Side-chain replacements in a nanobody against a DUF6916 protein

The target is a DUF6916 domain-containing protein from Nocardioides. Its site combines strands, a stretch of helix and several loops, with many hydrophobic side chains. The binder is a nanobody of 124 residues.

Target sequence: MTEMSRRAVLGASAAGAATLAVGLPAGAAGAAGVRDLYTRRRFTRLRGRKFRLTDGTRSWSVKLTHVKDLEHAARGEQRSFALTFRRATPGPPQGTYTLRRPGFRPTVIFVVPSDRRRRTYEVVVN

Starting nanobody: QVQLQQSGGGLVQAGGSLRLSCAASGRTFSILEAGWFRQAPGKEREFVGGINLVSGSTTYADSVRGRFTISRDDAKATVYLQMNSLKPEDTAVYYCATSGAIGRISSEPLYSIWGQGTQVTVSS

Predicted complex (target, then binder):
Amino acid sequence: MTEMSRRAVLGASAAGAATLAVGLPAGAAGAAGVRDLYTRRRFTRLRGRKFRLTDGTRSWSVKLTHVKDLEHAARGEQRSFALTFRRATPGPPQGTYTLRRPGFRPTVIFVVPSDRRRRTYEVVVN
Amino acid sequence: QVQLQQSGGGLVQAGGSLRLSCAASGRTFSILEAGWFRQAPGKEREFVGGINLVSGSTTYADSVRGRFTISRDDAKATVYLQMNSLKPEDTAVYYCATSGAIGRISSEPLYSIWGQGTQVTVSS
């Protein structure tokens, strides 16, 4: 119940706390904005580019090398695809990171190393 | 921060139906994917199904496809698991889980926040 206590205290002290406790990411305007972050086209345009992965305190440089089909999705599917990121040296462990680069809206993704040296990472968007 | 409260569950006869609920509170707009997992006695926890809350796409384990359906009520910040044509082998503790990231929806490590679990028992 710590979260409820924090919300109640923030609600009493600031208007912003109440607006943070809204429903799931749905509705035409909200869903459309977040939905655009996870389209195949958005990443295909940036194949070969460098990004940073960050957990808020640490960051790692990665290069987007591939945008690939998933084996159970139609070829070229806009909403179902995989991303491959690579780096020259070992990167972070499996986990949730924010993907960043200049001019790119920060995007939260779950990355999984695909090799033992942690130099290649996969992201699956279903 | 997000917290999950599960409800539903209980004892049901084979062939029956049951709906599980997973209500989220806190920063619920940050939830991007939700999943259902189950663990039968003596077995490892397994993926049952999940929903990408951004796209609306659902994914199901083969063992439940066609019998289980995931839905959502965004105003109540709640995800549901409708279980139809229940079998004794569906007996397990069912967990809902959520992620603030997009990733492989069947992958357990994707999910950072877990509900408390609810028992489902299907009698013959």

Every structure and binding effect described here is predicted by computation rather than measured. Numbering runs sequentially along each chain and follows no antibody scheme.

At the start, the binder's CDR3 loop lies along target Val108 to Phe110 and Val124 to Asn126. CDR2 meets target Val34 and Arg35, while CDR1 meets target Leu20, Val22 and Tyr38. Each mutant is made from, and compared with, the best design so far, called the reference. All replacements are in the binder.

1. Q: What do leucine 32 to valine and valine 54 to leucine do to affinity? A: They lower predicted affinity sharply. In the reference, binder Leu32 rests against target Tyr38, and binder Val54 against the target's helical Val34 and Arg35. The mutant has no reliable pose. Both replacements stay hydrophobic, so shape may matter, but their effects cannot be separated.

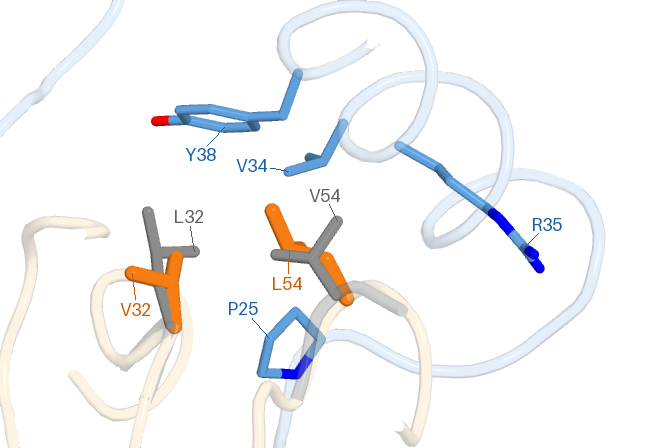
Leucine 32 to valine and valine 54 to leucine are overlaid on the earlier pose, with old side chains gray, new ones orange, and target Val34, Arg35 and Tyr38 blue. The close-ups each come from a single predicted structure, whose polar contacts are dashed; some don't hold up in repeat predictions, and the text doesn't count them.

2. Q: Are valine 54 to tryptophan and proline 109 to alanine likely to make the binder stickier? A: No, it is predicted to be far less sticky. Binder Val54 contacts the target helix and binder Pro109 contacts target Phe110, but the mutant cannot be placed with confidence. Tryptophan may be too bulky, though neither replacement is tested alone.

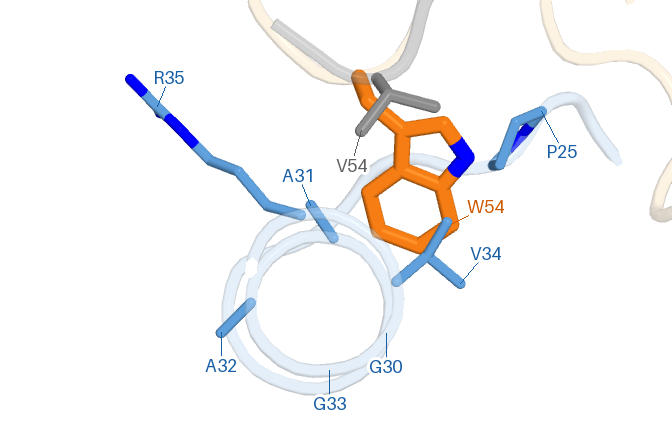
Valine 54 to tryptophan is overlaid on the earlier pose near target Val34 and Arg35.

3. Q: How does glycine 100 to histidine affect binding? A: The effect is neutral: predicted binding is about the same. Binder Gly100 grazes target Val108, whereas His100 leans on target Thr96 in a shifted pose. The added contact brings no clear benefit, and the starting design remains the reference.

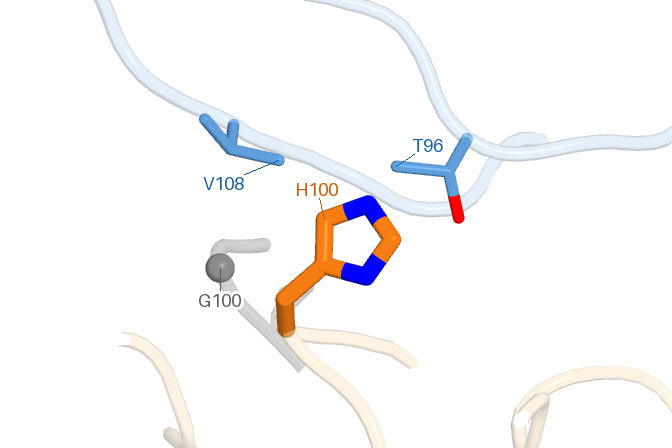
Glycine 100 to histidine is shown with target Thr96 and Val108.

4. Q: Compared with the reference, do phenylalanine 29 to serine and proline 109 to glycine improve binding? A: Yes, predicted binding improves greatly. Binder Phe29 lies against target Leu20 and Val22, while Ser29 only brushes Val22. Binder Gly109 trades proline's packing against target Phe110 for faint contact with Gln94 and Phe110. The pose shifts, so smaller residues or a freer backbone may let the binder settle better. Neither replacement can take the credit alone, and both enter the new reference.

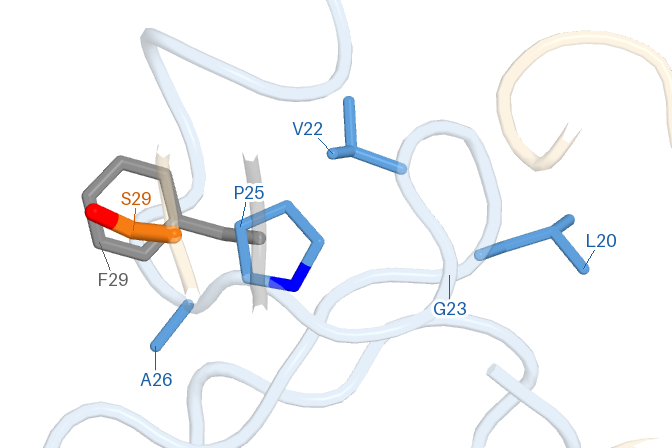
Phenylalanine 29 to serine is shown with target Leu20 and Val22.

5. Q: What is the net effect of arginine 104 to glutamine? A: A large net loss in predicted binding. Binder Arg104 packs against target Val124 and shares a backbone hydrogen bond with it. The mutant yields no dependable pose. Glutamine has the same backbone groups, so that bond alone does not explain the loss; arginine's length or charge may matter.

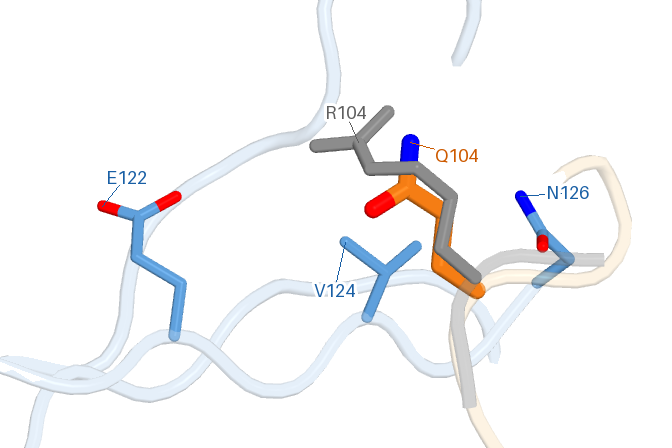
Arginine 104 to glutamine is overlaid on the earlier pose near target Glu122, Val124 and Asn126.

6. Q: What does glycine 100 to histidine do to affinity in the present reference? A: It raises predicted affinity, and the mutant becomes the reference. Binder Gly100 skims target Val108, and His100 skims both Thr96 and Val108. As the pose shifts, binder Ser55 gains contact with target Arg79, and binder Val54 leaves target Val34. The same replacement is neutral in mutant 3, so its value appears to depend on binder Ser29, Gly109 or both.

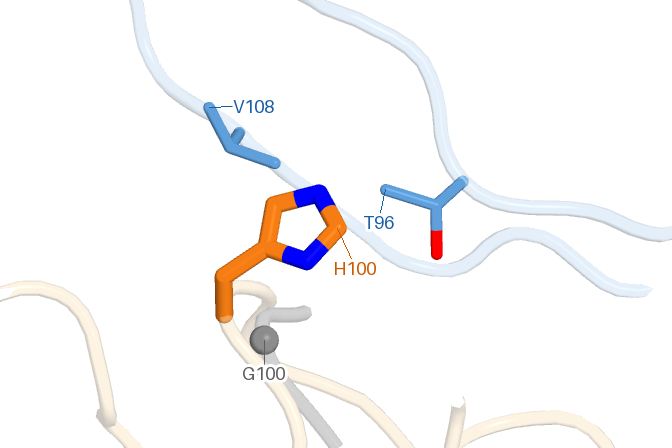
Glycine 100 to histidine appears beside target Thr96 and Val108.

7. Q: Are leucine 32 to methionine and leucine 110 to serine likely to make the binder stickier? A: No, it is expected to be much less sticky. Binder Leu32 and Leu110 sit against the aromatic target residues Tyr38 and Phe110, respectively. The mutant's placement is uncertain. Small, polar serine seems a poor partner for a phenyl ring, but methionine may also contribute.

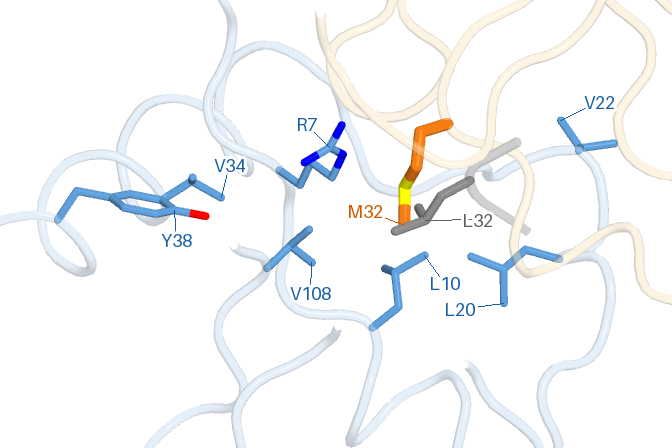
Leucine 32 to methionine is shown with target Val34, Tyr38 and Val108.

8. Q: How do isoleucine 105 to leucine and leucine 110 to phenylalanine affect binding? A: Unfavourably: predicted binding suffers badly. Binder Ile105 packs against target Asn126 and hydrogen-bonds to it through the backbone, while binder Leu110 meets target Phe110. No trustworthy pose emerges for the mutant, suggesting that hydrophobicity is not enough at one or both positions.

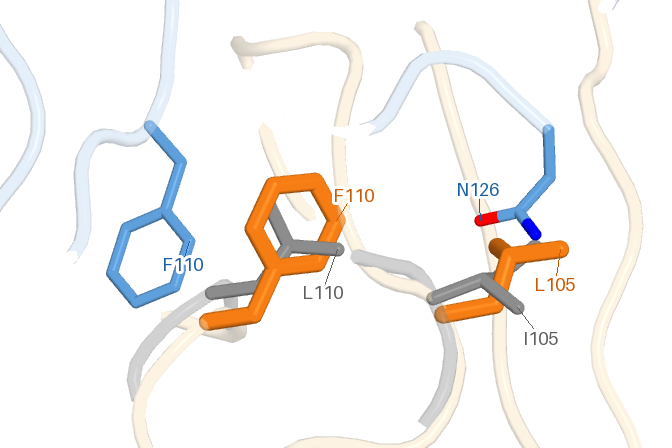
Isoleucine 105 to leucine and leucine 110 to phenylalanine are overlaid on the earlier pose near target Phe110 and Asn126.

9. Q: Compared with the reference, does glycine 109 to aspartate improve binding? A: No, predicted binding declines steeply. Where binder Gly109 makes only faint contact, Asp109 hydrogen-bonds to target Gln94 and presses against target Phe110. The pose shifts and binder Val54 regains target Val34. However, binder Ser55 loses target Arg79, and binder Arg104 loses its backbone bond to target Val124. Fitting a charged side chain here may cost more than its local contacts return.

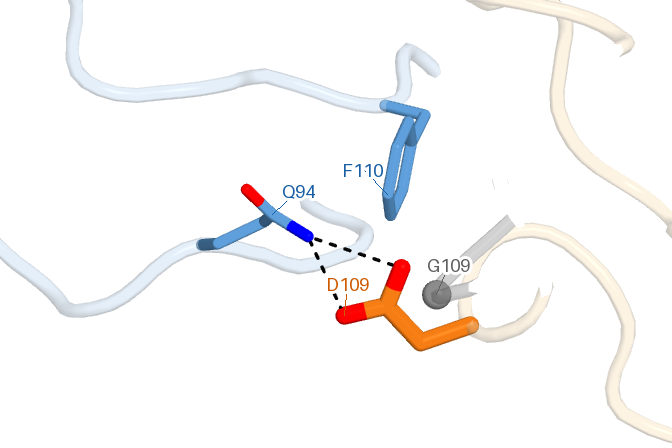
Glycine 109 to aspartate is shown with target Gln94 and Phe110.

10. Q: What is the net effect of serine 29 to tyrosine and serine 57 to glutamine? A: A large net loss in computed binding. Binder Ser29 has no lasting target contact, while binder Ser57 hydrogen-bonds to the backbone of target Asn126. Both side chains grow, but without a reliable mutant pose the contacts cannot show which is responsible.

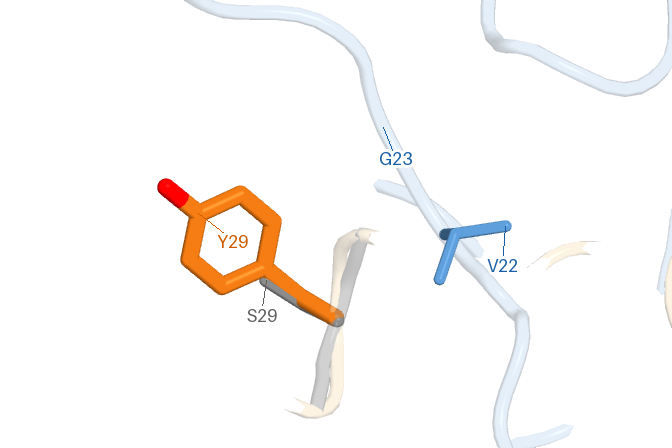
Serine 29 to tyrosine is overlaid on the earlier pose near target Val22 and Gly23.

11. Q: What do leucine 32 to serine and isoleucine 105 to alanine do to affinity? A: They lower predicted affinity greatly. Binder Leu32 and Ile105 engage target Tyr38 and Asn126, respectively. Neither smaller residue keeps a consistent contact, and the binder adopts a different pose. One or both of the original side chains probably help hold it in place.

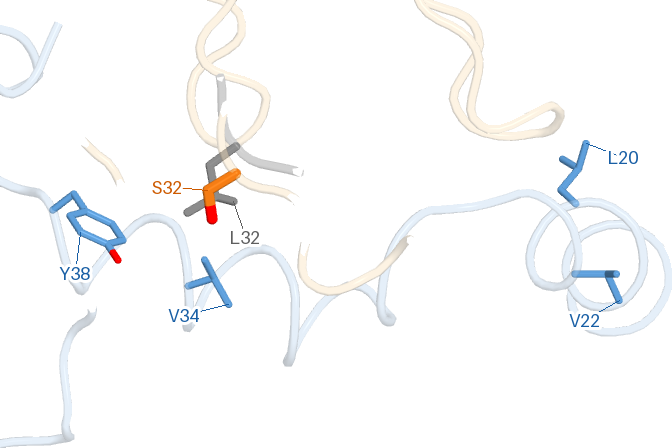
Leucine 32 to serine is shown with target Val22, Val34 and Tyr38.

12. Q: Is leucine 110 to valine likely to make the binder stickier? A: No, it is predicted to be far less sticky. Binder Leu110 lies against target Phe110, and with valine there is no convincing pose. Valine is shorter and branches nearer the backbone, so it may fail to reach the ring. A need for leucine's particular shape would also fit mutants 7 and 8.

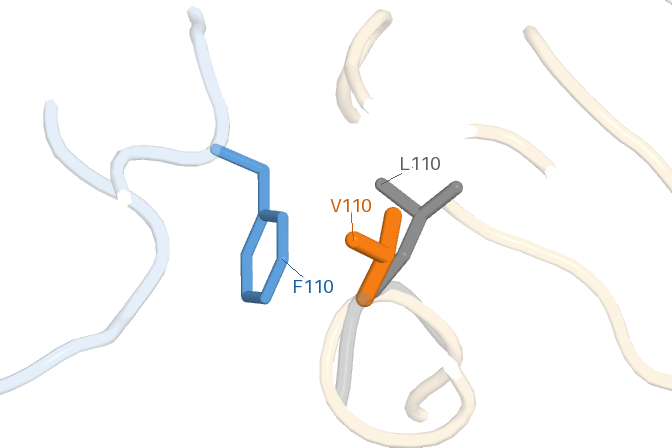
Leucine 110 to valine is overlaid on the earlier pose beside target Phe110.

13. Q: How does serine 29 to tyrosine alone affect binding? A: Unfavourably: modelled binding suffers greatly. Binder Ser29 has no regular contact to lose, yet the Tyr29 mutant cannot be placed reliably. This replacement could therefore account for mutant 10. A large ring here may hinder seating, which agrees with mutant 4, where phenylalanine is removed.

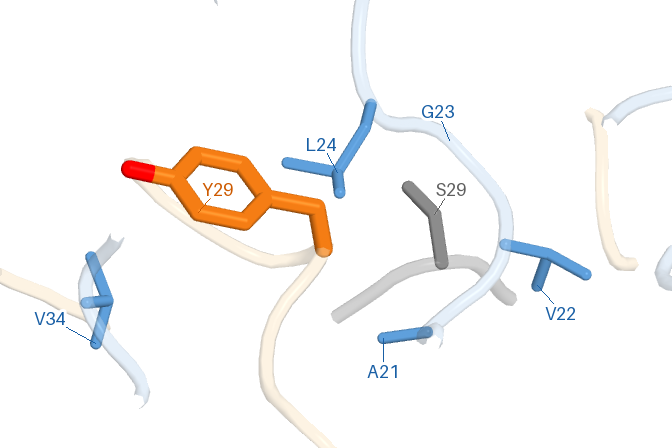
Serine 29 to tyrosine is shown with target Ala21, Val22, Gly23 and Leu24.

14. Q: Compared with the reference, do leucine 53 to valine and valine 54 to alanine improve binding? A: No, predicted binding falls a long way. Binder position 53 exchanges a glancing contact with target Leu10 for one with Ala15. Binder Ala54 keeps valine's contact with target Arg35 but not with Leu10. In the shifted pose, binder Ser55 loses target Arg79, and binder Ile105 loses its hydrogen bond to target Asn126. Trimming CDR2 may thus unsettle CDR3 too.

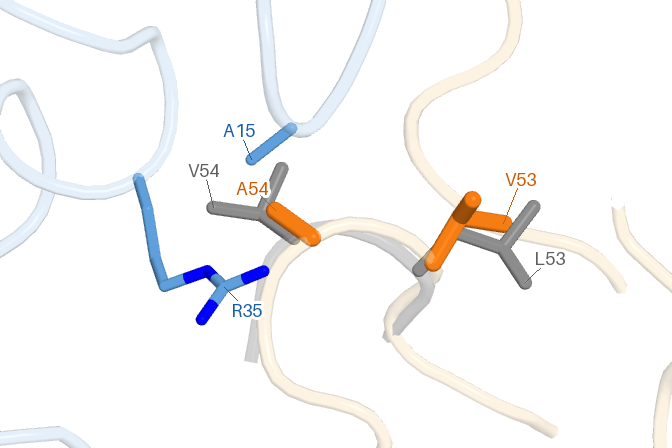
Leucine 53 to valine and valine 54 to alanine are shown near target Ala15 and Arg35, with the old binder overlaid on the new pose.

15. Q: What is the net effect of threonine 59 to tyrosine? A: A large net loss in predicted binding. Binder Thr59 hardly reaches target Asn126, whereas Tyr59 packs against it and hydrogen-bonds to its backbone. The pose shifts, removing hydrogen bonds from binder Ser57 to target Asn126 and from binder Arg104 to target Val124. Binder Ser55 also leaves target Arg79. The ring seems to gain its contacts at the expense of others.

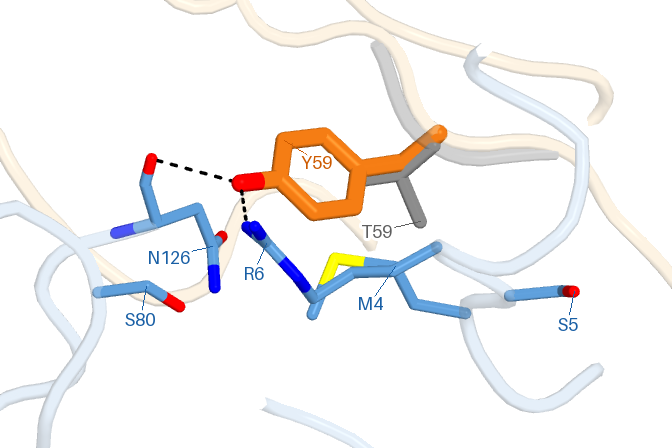
Threonine 59 to tyrosine is shown near target Ser80 and Asn126, with the old binder overlaid on the new pose.

16. Q: What does glycine 103 to tyrosine do to affinity? A: It lowers computed affinity sharply. Binder Gly103 lightly touches target Phe110, Val124 and Asn126, and the mutant has no credible pose. There may be no room for a ring here, or the loop may need glycine's backbone freedom.

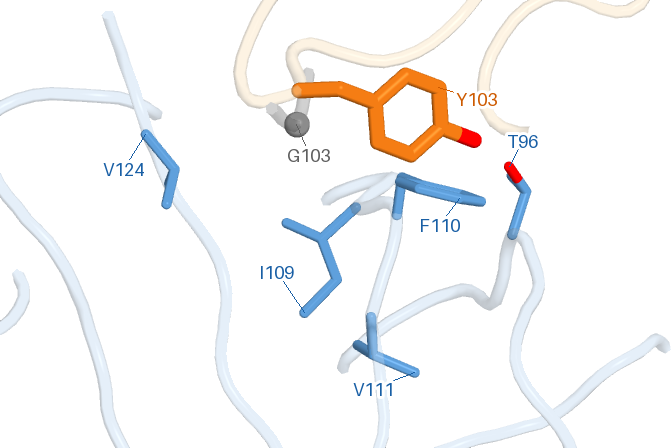
Glycine 103 to tyrosine is overlaid on the earlier pose near target Ile109, Phe110 and Val124.

17. Q: Is serine 107 to threonine likely to make the binder stickier? A: No, it is predicted to be less sticky. Both binder side chains rest on target Phe110. The pose shifts, binder Asp74 in the framework gains target Ala21, and binder Ser55 loses target Arg79. The local contacts do not explain the decline.

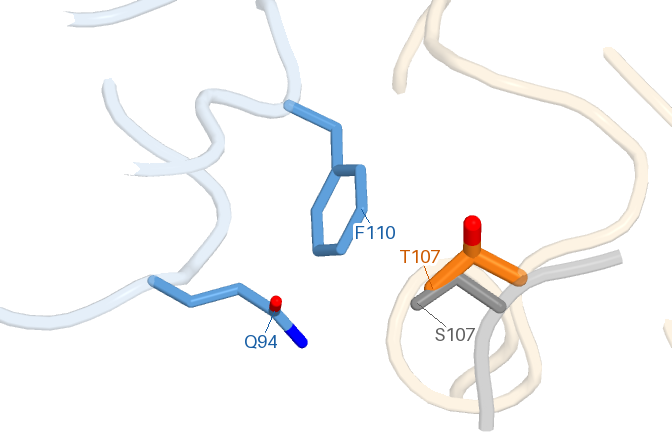
Serine 107 to threonine is shown with target Gln94 and Phe110.

18. Q: How does serine 57 to arginine affect binding? A: Favourably: predicted binding improves, and the mutant becomes the reference. Binder Ser57 hydrogen-bonds to the backbone of target Asn126. Arg57 forms a salt bridge with target Glu77, hydrogen-bonds to target Ser80 and Asn126, and packs against Asn126. Its reach and positive charge appear to suit this polar patch, even though the shifted pose separates binder Ser55 from target Arg79.

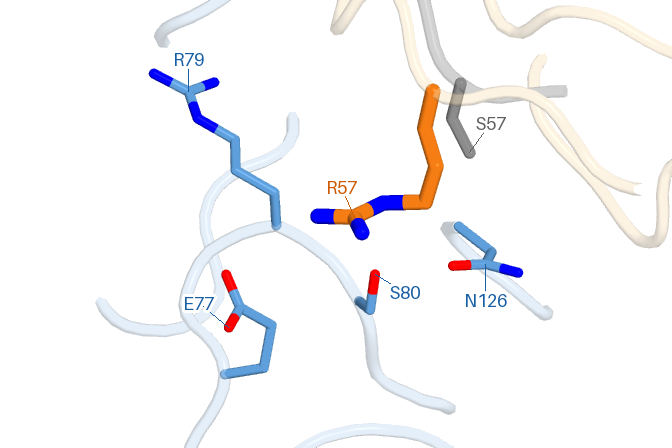
Serine 57 to arginine is shown with target Glu77, Arg79, Ser80 and Asn126.

Mutant 18 is the best design overall, with predicted binding far better than at the start. It carries phenylalanine 29 to serine, serine 57 to arginine, glycine 100 to histidine and proline 109 to glycine.

Final nanobody: QVQLQQSGGGLVQAGGSLRLSCAASGRTSSILEAGWFRQAPGKEREFVGGINLVSGRTTYADSVRGRFTISRDDAKATVYLQMNSLKPEDTAVYYCATSHAIGRISSEGLYSIWGQGTQVTVSS

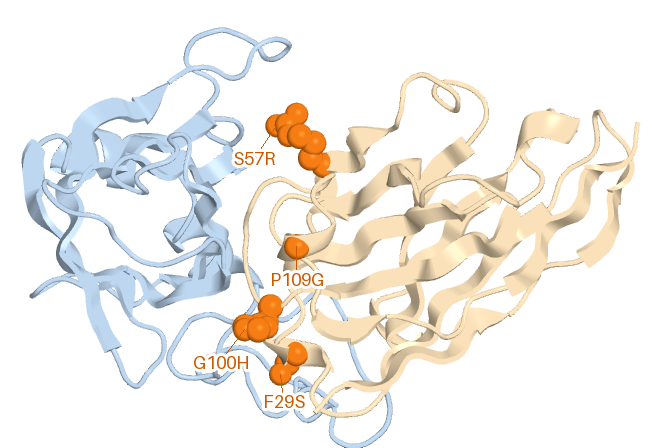
The final complex shows the target in pale blue and the binder in pale orange, with side chains that differ from the start as orange spheres.

The predictions favour a binder that lays CDR3 along the target's strands. Binder Ile102 pairs its backbone with target Val108 and Phe110 and packs against Tyr38 and Val125, while binder Ala101 meets target Thr96, Val108 and Ile109. Neither position is varied here. Around them, the favoured hydrophobic residues are binder Leu110 against target Phe110, binder Leu32 against target Tyr38, and binder Val54 against the helix, although the last two are tested only in paired replacements.

Among polar residues, the predictions favour binder Arg57 reaching target Glu77, Ser80 and Asn126, and binder Arg104 beside target Val124. They also favour binder His100 against target Thr96, once the small Ser29 and Gly109 are in place.

They argue against tyrosine at binder positions 29, 59 and 103, glutamine at 104, threonine at 107, aspartate at 109 and valine at 110. Even conservative replacements can lower predicted binding to this target, and any new contact has to be weighed against what is lost elsewhere.